Mutational analysis of an antibody Fv designed against a PD(D/E)XK endonuclease domain-containing protein

The starting design was an antibody Fv that lay across strands and a helix of its target, a PD(D/E)XK endonuclease domain-containing protein from Micromonosporaceae. The VH loops made most of the contact, assisted by CDR-L1 and CDR-L2 of VL. All structures and binding changes described here were computed, not measured.

Target sequence: MPSAWELLYGRRVRVEKHWWNGDTSQRGRRDVYIRTDGQRWDVQVQIGGASGRSRVQECPGRASAVILAGAWRGENPAWRELPS

Starting design: VH: EVQLVQSGAEVKKPGASVKVSCKASGYTFGIYDMHWVRQAPGQGLEWIGGILPAIGYTKYRQKFQGRVTMTADTSTSTVYMELSSLRSEDTAVYYCAREPFFDPYSPSFYQFDVWGQGTLVTVSS VL: DVQVTQSPSSLSASVGDRVTITCRSSQSVLDSFGINLLSWYLHKPGKAPQLLIYEASNRASGVPDRFSGSGSGTDFTLTISSLQPEDFATYYCMQLLNSIFTFGQGTKVEIK

The two are predicted to dock like this:
Amino acid sequence: MPSAWELLYGRRVRVEKHWWNGDTSQRGRRDVYIRTDGQRWDVQVQIGGASGRSRVQECPGRASAVILAGAWRGENPAWRELPS
Amino acid sequence: EVQLVQSGAEVKKPGASVKVSCKASGYTFGIYDMHWVRQAPGQGLEWIGGILPAIGYTKYRQKFQGRVTMTADTSTSTVYMELSSLRSEDTAVYYCAREPFFDPYSPSFYQFDVWGQGTLVTVSS
Amino acid sequence: DVQVTQSPSSLSASVGDRVTITCRSSQSVLDSFGINLLSWYLHKPGKAPQLLIYEASNRASGVPDRFSGSGSGTDFTLTISSLQPEDFATYYCMQLLNSIFTFGQGTKVEIK
């Protein structure tokens, strides 16, 4: 069971924005998510679909998460936003 | 060609501050984390901290928390490290180093692939 | 806090020798994706450090195949299969754990 402090500060993280790079291959697929629990914000890059590797970068706020998510996607027009 | 070019050597007295610069070229600056690593005479390499220039997010080794400040200027592709309240044990060569960024075809993280030439900082009375 | 220890601290070897350097972490560096967050660097006086191996066993671009890395969890090895004159240097492992990068103390490889 989580500790009492984890229960007090743990919150369900939800996806606010989701992009996919349009690549259907396991090795080439990349997804970028802006995530939040209502107070904290991060950006996750997912490599190789749901079973692949990920990296999460915490951000000071929503504006920073938007900037970082854009920067990590670059100017590649193949990226498309998916429903969240 | 990816390059990191650092500012020149510094001589400081105890209690002063030093600000070392690291200018990047040859890649998209803001999206690669930049780290600072030092080596004191006769000692090994020591990670100080890092910055993600696109958003100014920093992480420091606890020992330096409160004495180190890292900043980035995306318009000049330059990262700065400022170390305050200098002591003789801060005498070292200071390196900036780039952490690889995720891209569609290269998912490598958590190592330092390109290094600056180093900046000697000498703290003496 | 996490300790990273290399063995030996120094060694003497001749050109052509097989050299083995170990790196031991006090905690596992295997992440939740099965990746060992451990890299190896070469450092010569007056030069910047150079990445040799990342994720425990992958050679960095341009690194000769005489360099290989192995190990998982807490125990890692860098092997130089046939030492060359340009390989006399100090070698460092580096780990990432709890968002903190930590170098081993280094292993100096000297000419015999």
């Amino acid at each position: 069971m989580p500790s009492a402090w984890e229960l007090l500060y743990g919150r369900r993280v939800r996806v606010e924005k989701h992009w996919w790079n349009g690549d259907t291959s396991q090795r080439g697929r990349r997804d970028v998510y802006i995530r939040t629990d209502g107070q904290r914000w991060d950006v996750q890059v997912q490599i190789g679909g749901a079973s692949g590797r990920s990296r999460v970068q915490e951000c000071p706020g929503r504006a920073s998460a938007v900037i970082l998510a854009g920067a990590w996607r670059g100017e590649n027009p193949a990226w498309r936003e998916l429903p969240s | 060609e990816v390059q990191l070019v650092q500012s020149g050597a510094e001589v400081k007295k105890p209690g002063a501050s030093v600000k070392v610069s690291c200018k990047a070229s040859g890649y998209t600056f803001g999206i690669y984390d930049m780290h600072w690593v030092r080596q004191a005479p006769g000692q090994g390499l020591e990670w100080i901290g890092g910055i993600l220039p696109a958003i100014g997010y920093t992480k420091y080794r606890q020992k330096f928390q409160g004495r180190v400040t890292m900043t980035a200027d995306t318009s000049t592709s330059t990262v700065y490290m400022e170390l305050s309240s200098l002591r003789s044990e801060d005498t070292a060569v200071y390196y900036c180093a780039r952490e690889p960024f995720f891209d569609p075809y290269s998912p490598s993280f958590y190592q330092f692939d390109v290094w600056g030439q180093g900046t000697l900082v000498t703290v003496s009375s | 806090d996490v300790q990273v220890t290399q063995s030996p601290s120094s060694l003497s070897a001749s050109v052509g020798d097989r050299v083995t350097i170990t790196c031991r972490s006090s905690q596992s560096v295997l992440d939740s994706f099965g990746i060992n967050l451990l890299s190896w660097y070469l450092h010569k006086p007056g030069k910047a450090p150079q990445l040799l191996i990342y994720e425990a066993s992958n050679r960095a671009s341009g690194v000769p195949d005489r360099f290989s890395g192995s190990g998982s969890g807490t125990d890692f090895t860098l092997t130089i299969s046939s030492l060359q004159p340009e390989d006399f240097a100090t070698y460092y492992c580096m780990q990432l754990l709890n968002s903190i990068f930590t170098f081993g103390q280094g292993t100096k490889v000297e000419i015999k």

Residues are numbered sequentially along each chain. VH I31, L52 and I55 covered the target helix bearing L68 and A71. On the strands, target R55 formed salt bridges with VH D33 and E99 and lay against VH F109 and Y110, while target R53 paired with VL E55.

The mutant VH F101L shortened a CDR-H3 residue that rested on target W72. It was predicted to be tolerated but offered no gain and was not kept. Leucine still reached W72, apparently an adequate hydrophobic substitute here, although VH D103 lost its backbone hydrogen bond to target R30.

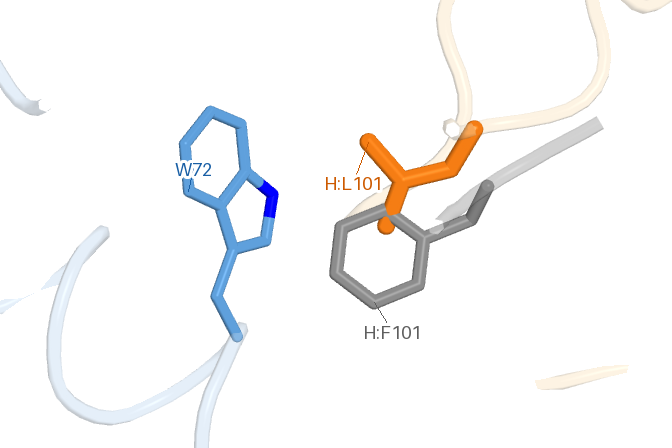
VH F101L beside target W72, with the old side chain in gray, the new one in orange and target residues in blue. Throughout, dashed lines are the polar contacts of just the one model drawn; a bond that most other predictions lack is treated as absent in the text.

VH F109L/VL F33L replaced two rings, the first contacting target I47 and R55, the second target G52, R53 and S54. This mutant was expected to be a far weaker binder and could not be placed reliably on the target. Lost aromatic coverage of the strands is a plausible cause, though neither mutation can be singled out.

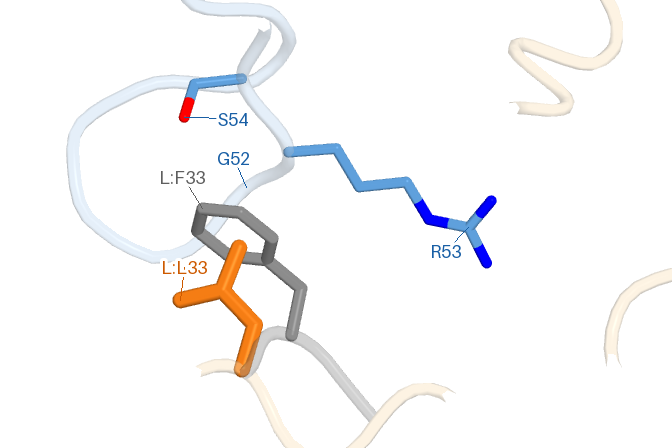
VL F33L with target G52, R53 and S54.

In VH D33I/Y110L, both mutations involved partners of target R55: an aspartate that paired with it and a tyrosine that lay against it. The combination was predicted to be severely damaging. No dependable binding mode emerged, perhaps because the arginine lost a charged and an aromatic neighbor at once.

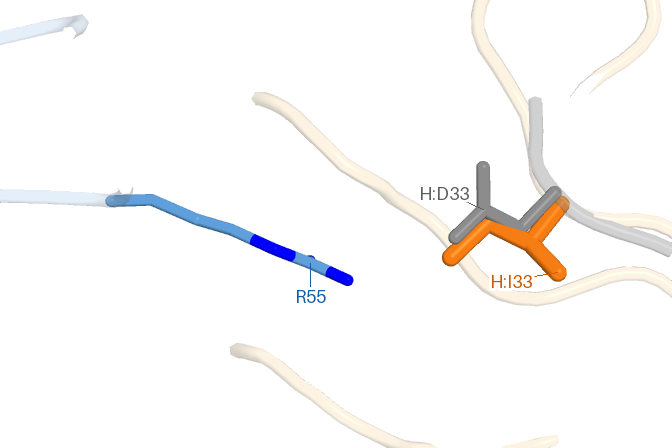
VH D33I with target R55.

VH I55N/Y105L altered an isoleucine seated on target S64, I67 and L68 and a tyrosine that grazed target R30. A much weaker binder was expected, and its position on the target was uncertain. Polar asparagine probably suited the largely hydrophobic helix poorly, but Y105L may have contributed.

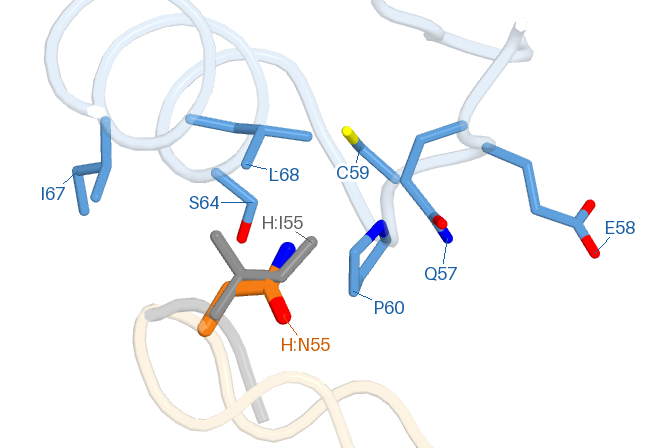
VH I55N, overlaid on the earlier design's pose, with target Q57, E58, C59, P60, S64, I67 and L68.

VH D33P removed the CDR-H1 salt bridge to target R55. It was predicted to be advantageous, and this mutant became the best design so far, the parent of those that followed. Proline only brushed R55, so its contacts do not explain the gain; it may have favored a useful loop shape.

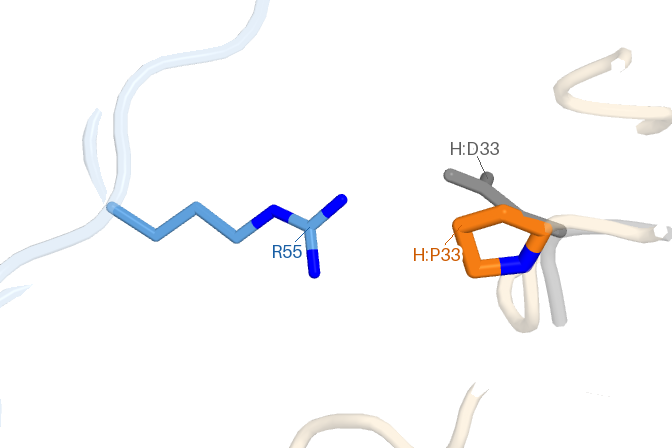
VH D33P with target R55.

VH E99Q/VL I35W neutralized the remaining acidic partner of target R55 and enlarged a residue touching target R53. The pair was predicted to be highly damaging and gave no trustworthy model of the complex. An unpaired R55, crowding by tryptophan or both could be responsible.

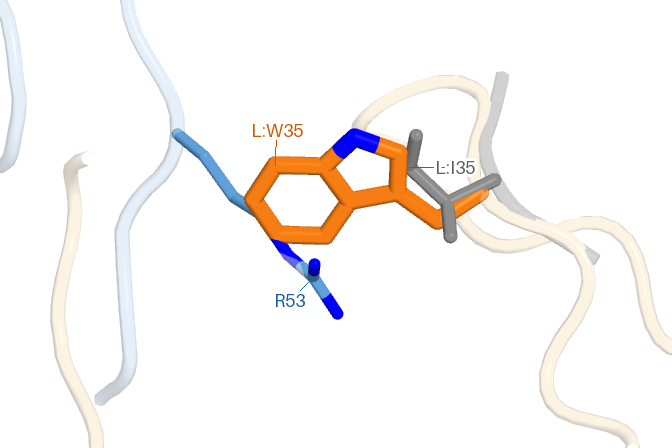
VL I35W, overlaid on the earlier design's pose, with target R53.

VH Y57R/F109W changed a tyrosine that lay against and hydrogen-bonded to target E58, and a phenylalanine now touching target I47, R53 and R55. The mutant was expected to be a weaker binder. Yet arginine formed a salt bridge with E58, and tryptophan kept the old contacts while adding target S54. The contacts therefore do not account for the decline.

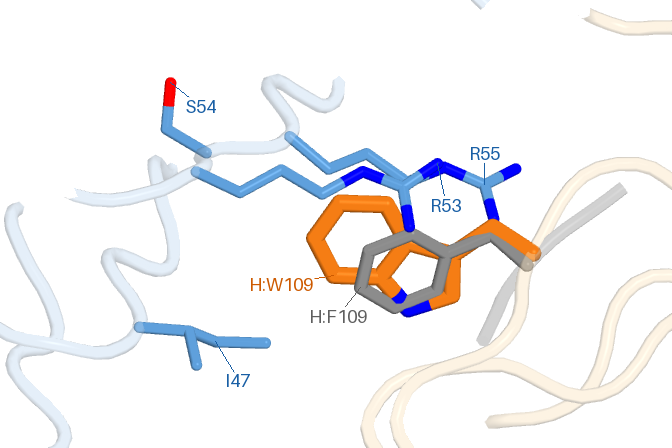
VH F109W with target I47, R53, S54 and R55.

VH F101M/P107E replaced a phenylalanine that by now touched target R55 as well as W72, and a proline resting on target I47. Predicted binding was essentially unchanged, and the mutations were not kept. Methionine preserved both contacts. Glutamate gave up I47 for a salt bridge with target R27 and a backbone hydrogen bond to target R53, possibly an even trade.

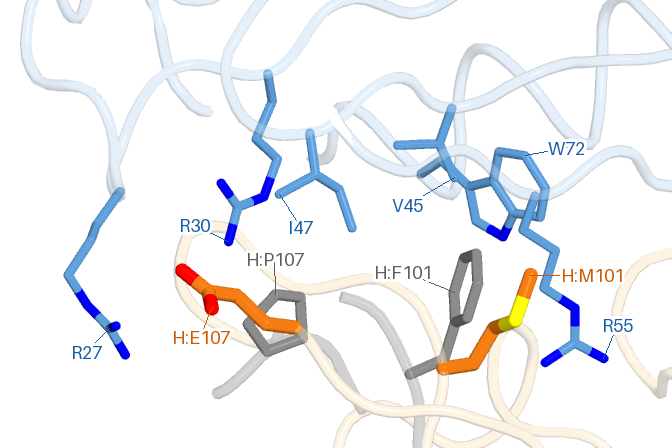
VH F101M/P107E with target R27, R30, V45, I47, R55 and W72.

VH I31E put a charge where isoleucine had met target A71 and W72. This was predicted to be damaging. Glutamate retained only the A71 contact, suggesting that this end of the helix prefers a nonpolar partner.

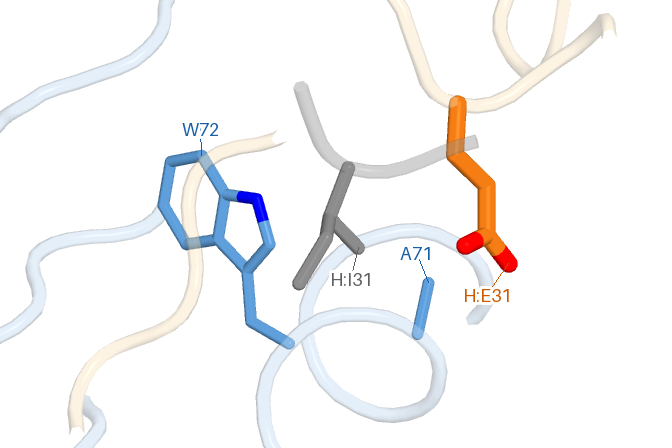
VH I31E with target A71 and W72.

VH F101L was then made in the D33P background, where the ring contacted both target R55 and W72. Here it was expected to give a far weaker binder. Leucine held W72 but, unlike methionine, missed R55. That contact was absent from the starting design, which may explain why the same mutation had been tolerated there.

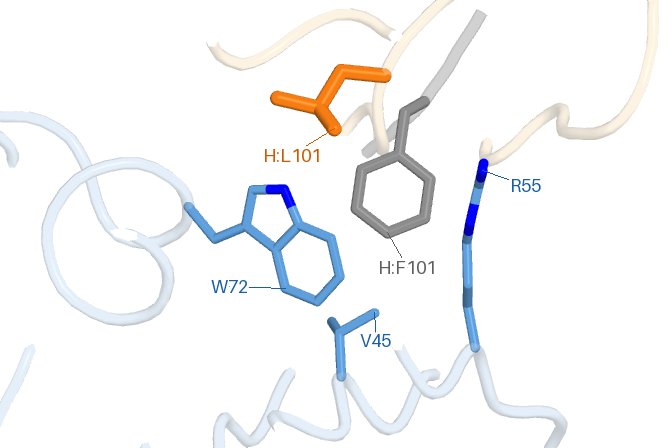
VH F101L with target V45, R55 and W72.

VH P107E, on its own, replaced the proline next to target I47. It was predicted to be tolerated, without benefit, and was set aside. Glutamate kept the I47 contact and again bonded to target R27 and R53. The cost of desolvating a charge or loosening the loop may have offset these additions.

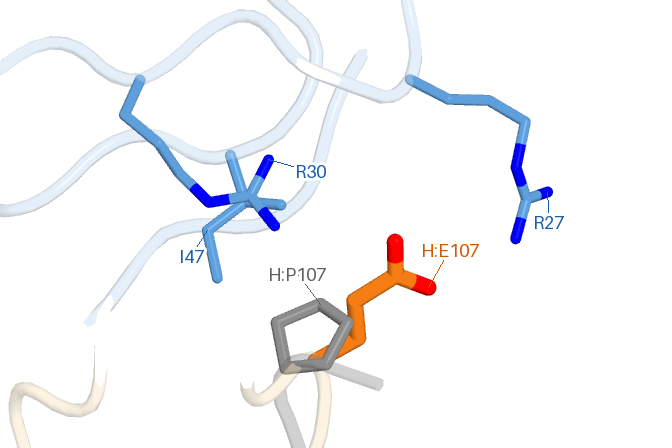
VH P107E with target R27, R30 and I47.

VL F33T exchanged the ring lying on target R53 and S54 for a small polar side chain. A weaker binder was expected. Threonine touched target G52 and R53, and the interface shifted: VH F102 and P104 gained contacts, while VH I31, F101 and F109 lost target A71, R55 and I47, respectively. The ring may thus help to orient the whole Fv.

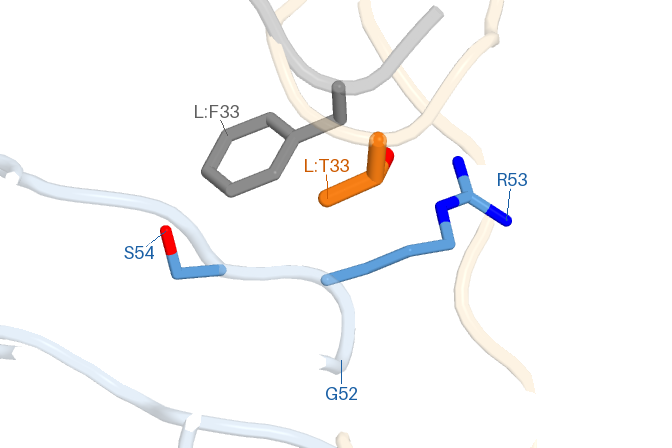
VL F33T with target G52, R53 and S54.

VH I31V trimmed the residue facing target A71 and W72. The mutant was expected to bind about as well as the best design so far and did not replace it. Valine maintained both contacts, so the extra carbon seemed dispensable.

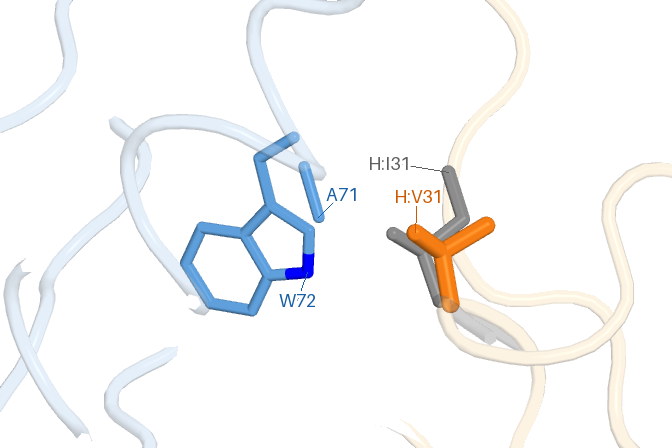
VH I31V with target A71 and W72.

VH G30A/P104D changed a glycine with no lasting target contact and a proline whose backbone hydrogen-bonded to target R30. The pair was predicted to be advantageous and joined D33P in the best design so far. Neither new residue touched the target consistently, and VH I55 lost a contact with target C59, leaving the gain unexplained by contacts. Altered loop conformations or longer-range attraction between aspartate and target arginines are possibilities.

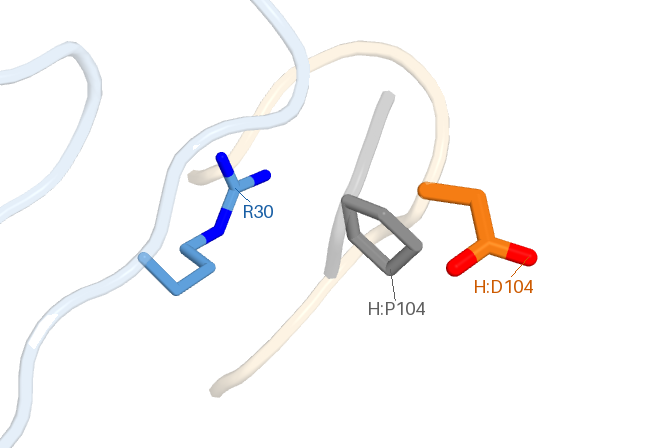
VH P104D with target R30.

VL D31N removed a charge from a CDR-L1 residue that only skimmed target R53. It was predicted to be damaging. Asparagine made no stable contact, and VL F33 and I35 both came away from R53, although VH F109 and Y110 gained contacts on the strands. The negative charge may have helped hold R53 near this loop.

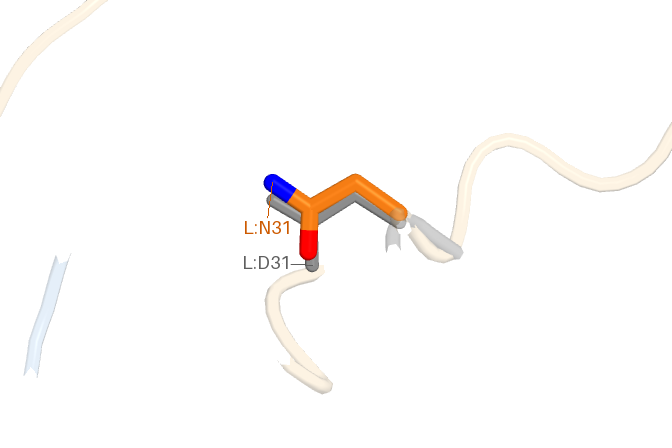
VL D31N, with the old binder overlaid on the new pose and no target residue near enough to be drawn.

VH I31L/Y105E altered the isoleucine on target A71 and W72 and a tyrosine that now lay against target R27 and made a backbone hydrogen bond to it. The mutant was expected to be a weaker binder. Leucine kept both helix contacts, whereas glutamate kept only the hydrogen bond. Loss of the ring is a likely cause, though leucine's different shape cannot be excluded.

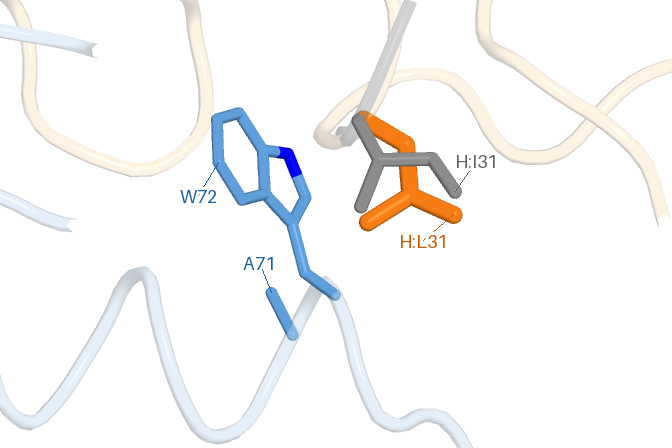
VH I31L with target A71 and W72.

VL S32P placed proline at a CDR-L1 position that did not consistently reach the target. It was predicted to be tolerated, with no advantage, and was not adopted. Proline likewise made no lasting contact, and the loop apparently accommodated it.

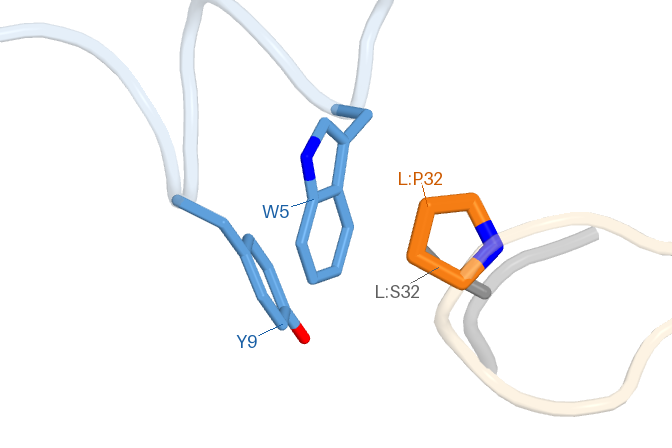
VL S32P with target W5 and Y9.

VH S106R/F109L replaced a serine in marginal contact with target R27 and the ring spanning target I47, R53 and R55. The combination was predicted to be damaging. Arginine found no steady partner, and leucine reached only R55. Reduced packing, repulsion from target arginines or both may have been at work.

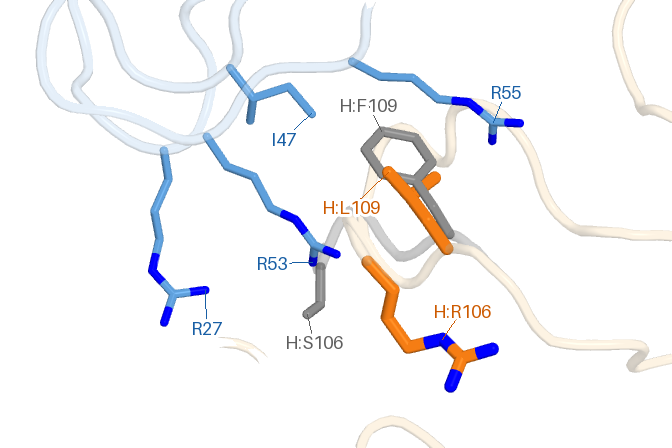
VH S106R/F109L with target R27, I47, R53 and R55.

The best design overall carried VH G30A/D33P/P104D. It was expected to be a much stronger binder than the starting design, although its interface was predicted with only moderate confidence.

Final design: VH: EVQLVQSGAEVKKPGASVKVSCKASGYTFAIYPMHWVRQAPGQGLEWIGGILPAIGYTKYRQKFQGRVTMTADTSTSTVYMELSSLRSEDTAVYYCAREPFFDDYSPSFYQFDVWGQGTLVTVSS VL: DVQVTQSPSSLSASVGDRVTITCRSSQSVLDSFGINLLSWYLHKPGKAPQLLIYEASNRASGVPDRFSGSGSGTDFTLTISSLQPEDFATYYCMQLLNSIFTFGQGTKVEIK

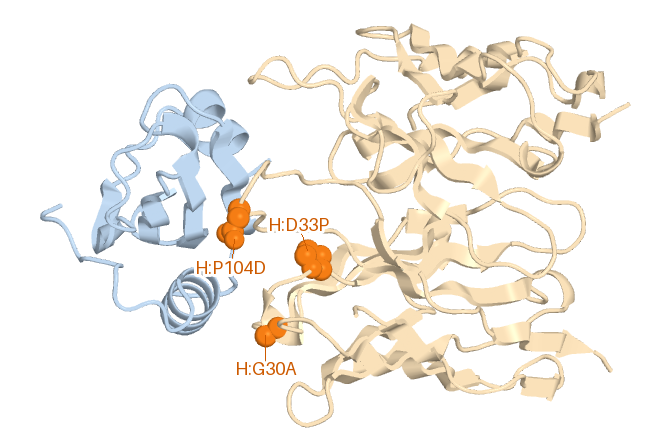
The final complex, with the target in pale blue, the binder in pale orange and the side chains that differ from the start as orange spheres.

Overall, the predictions favored nonpolar side chains at VH 31, 52 and 55 against the target helix, and aromatic and acidic residues around the target's arginines. VH E99, F101, F109 and Y110 surrounded target R55, while VL F33, I35 and E55 met target R53, with VL D31 close by. VH Y57, F102 and Y105 covered target E58, R30 and R27, respectively. The predicted gains came from proline at VH 33 and the alanine and aspartate pair at VH 30 and 104, which made little direct contact, whereas new salt bridges brought no net benefit. The predictions argued against glutamate at VH 31, threonine at VL 33, loss of the charge at VL 31, and leucine at VH 101 once D33P was present. Replacing VH I55, Y57, E99, Y105, F109 or Y110 was also disfavored, but only on the evidence of paired mutations.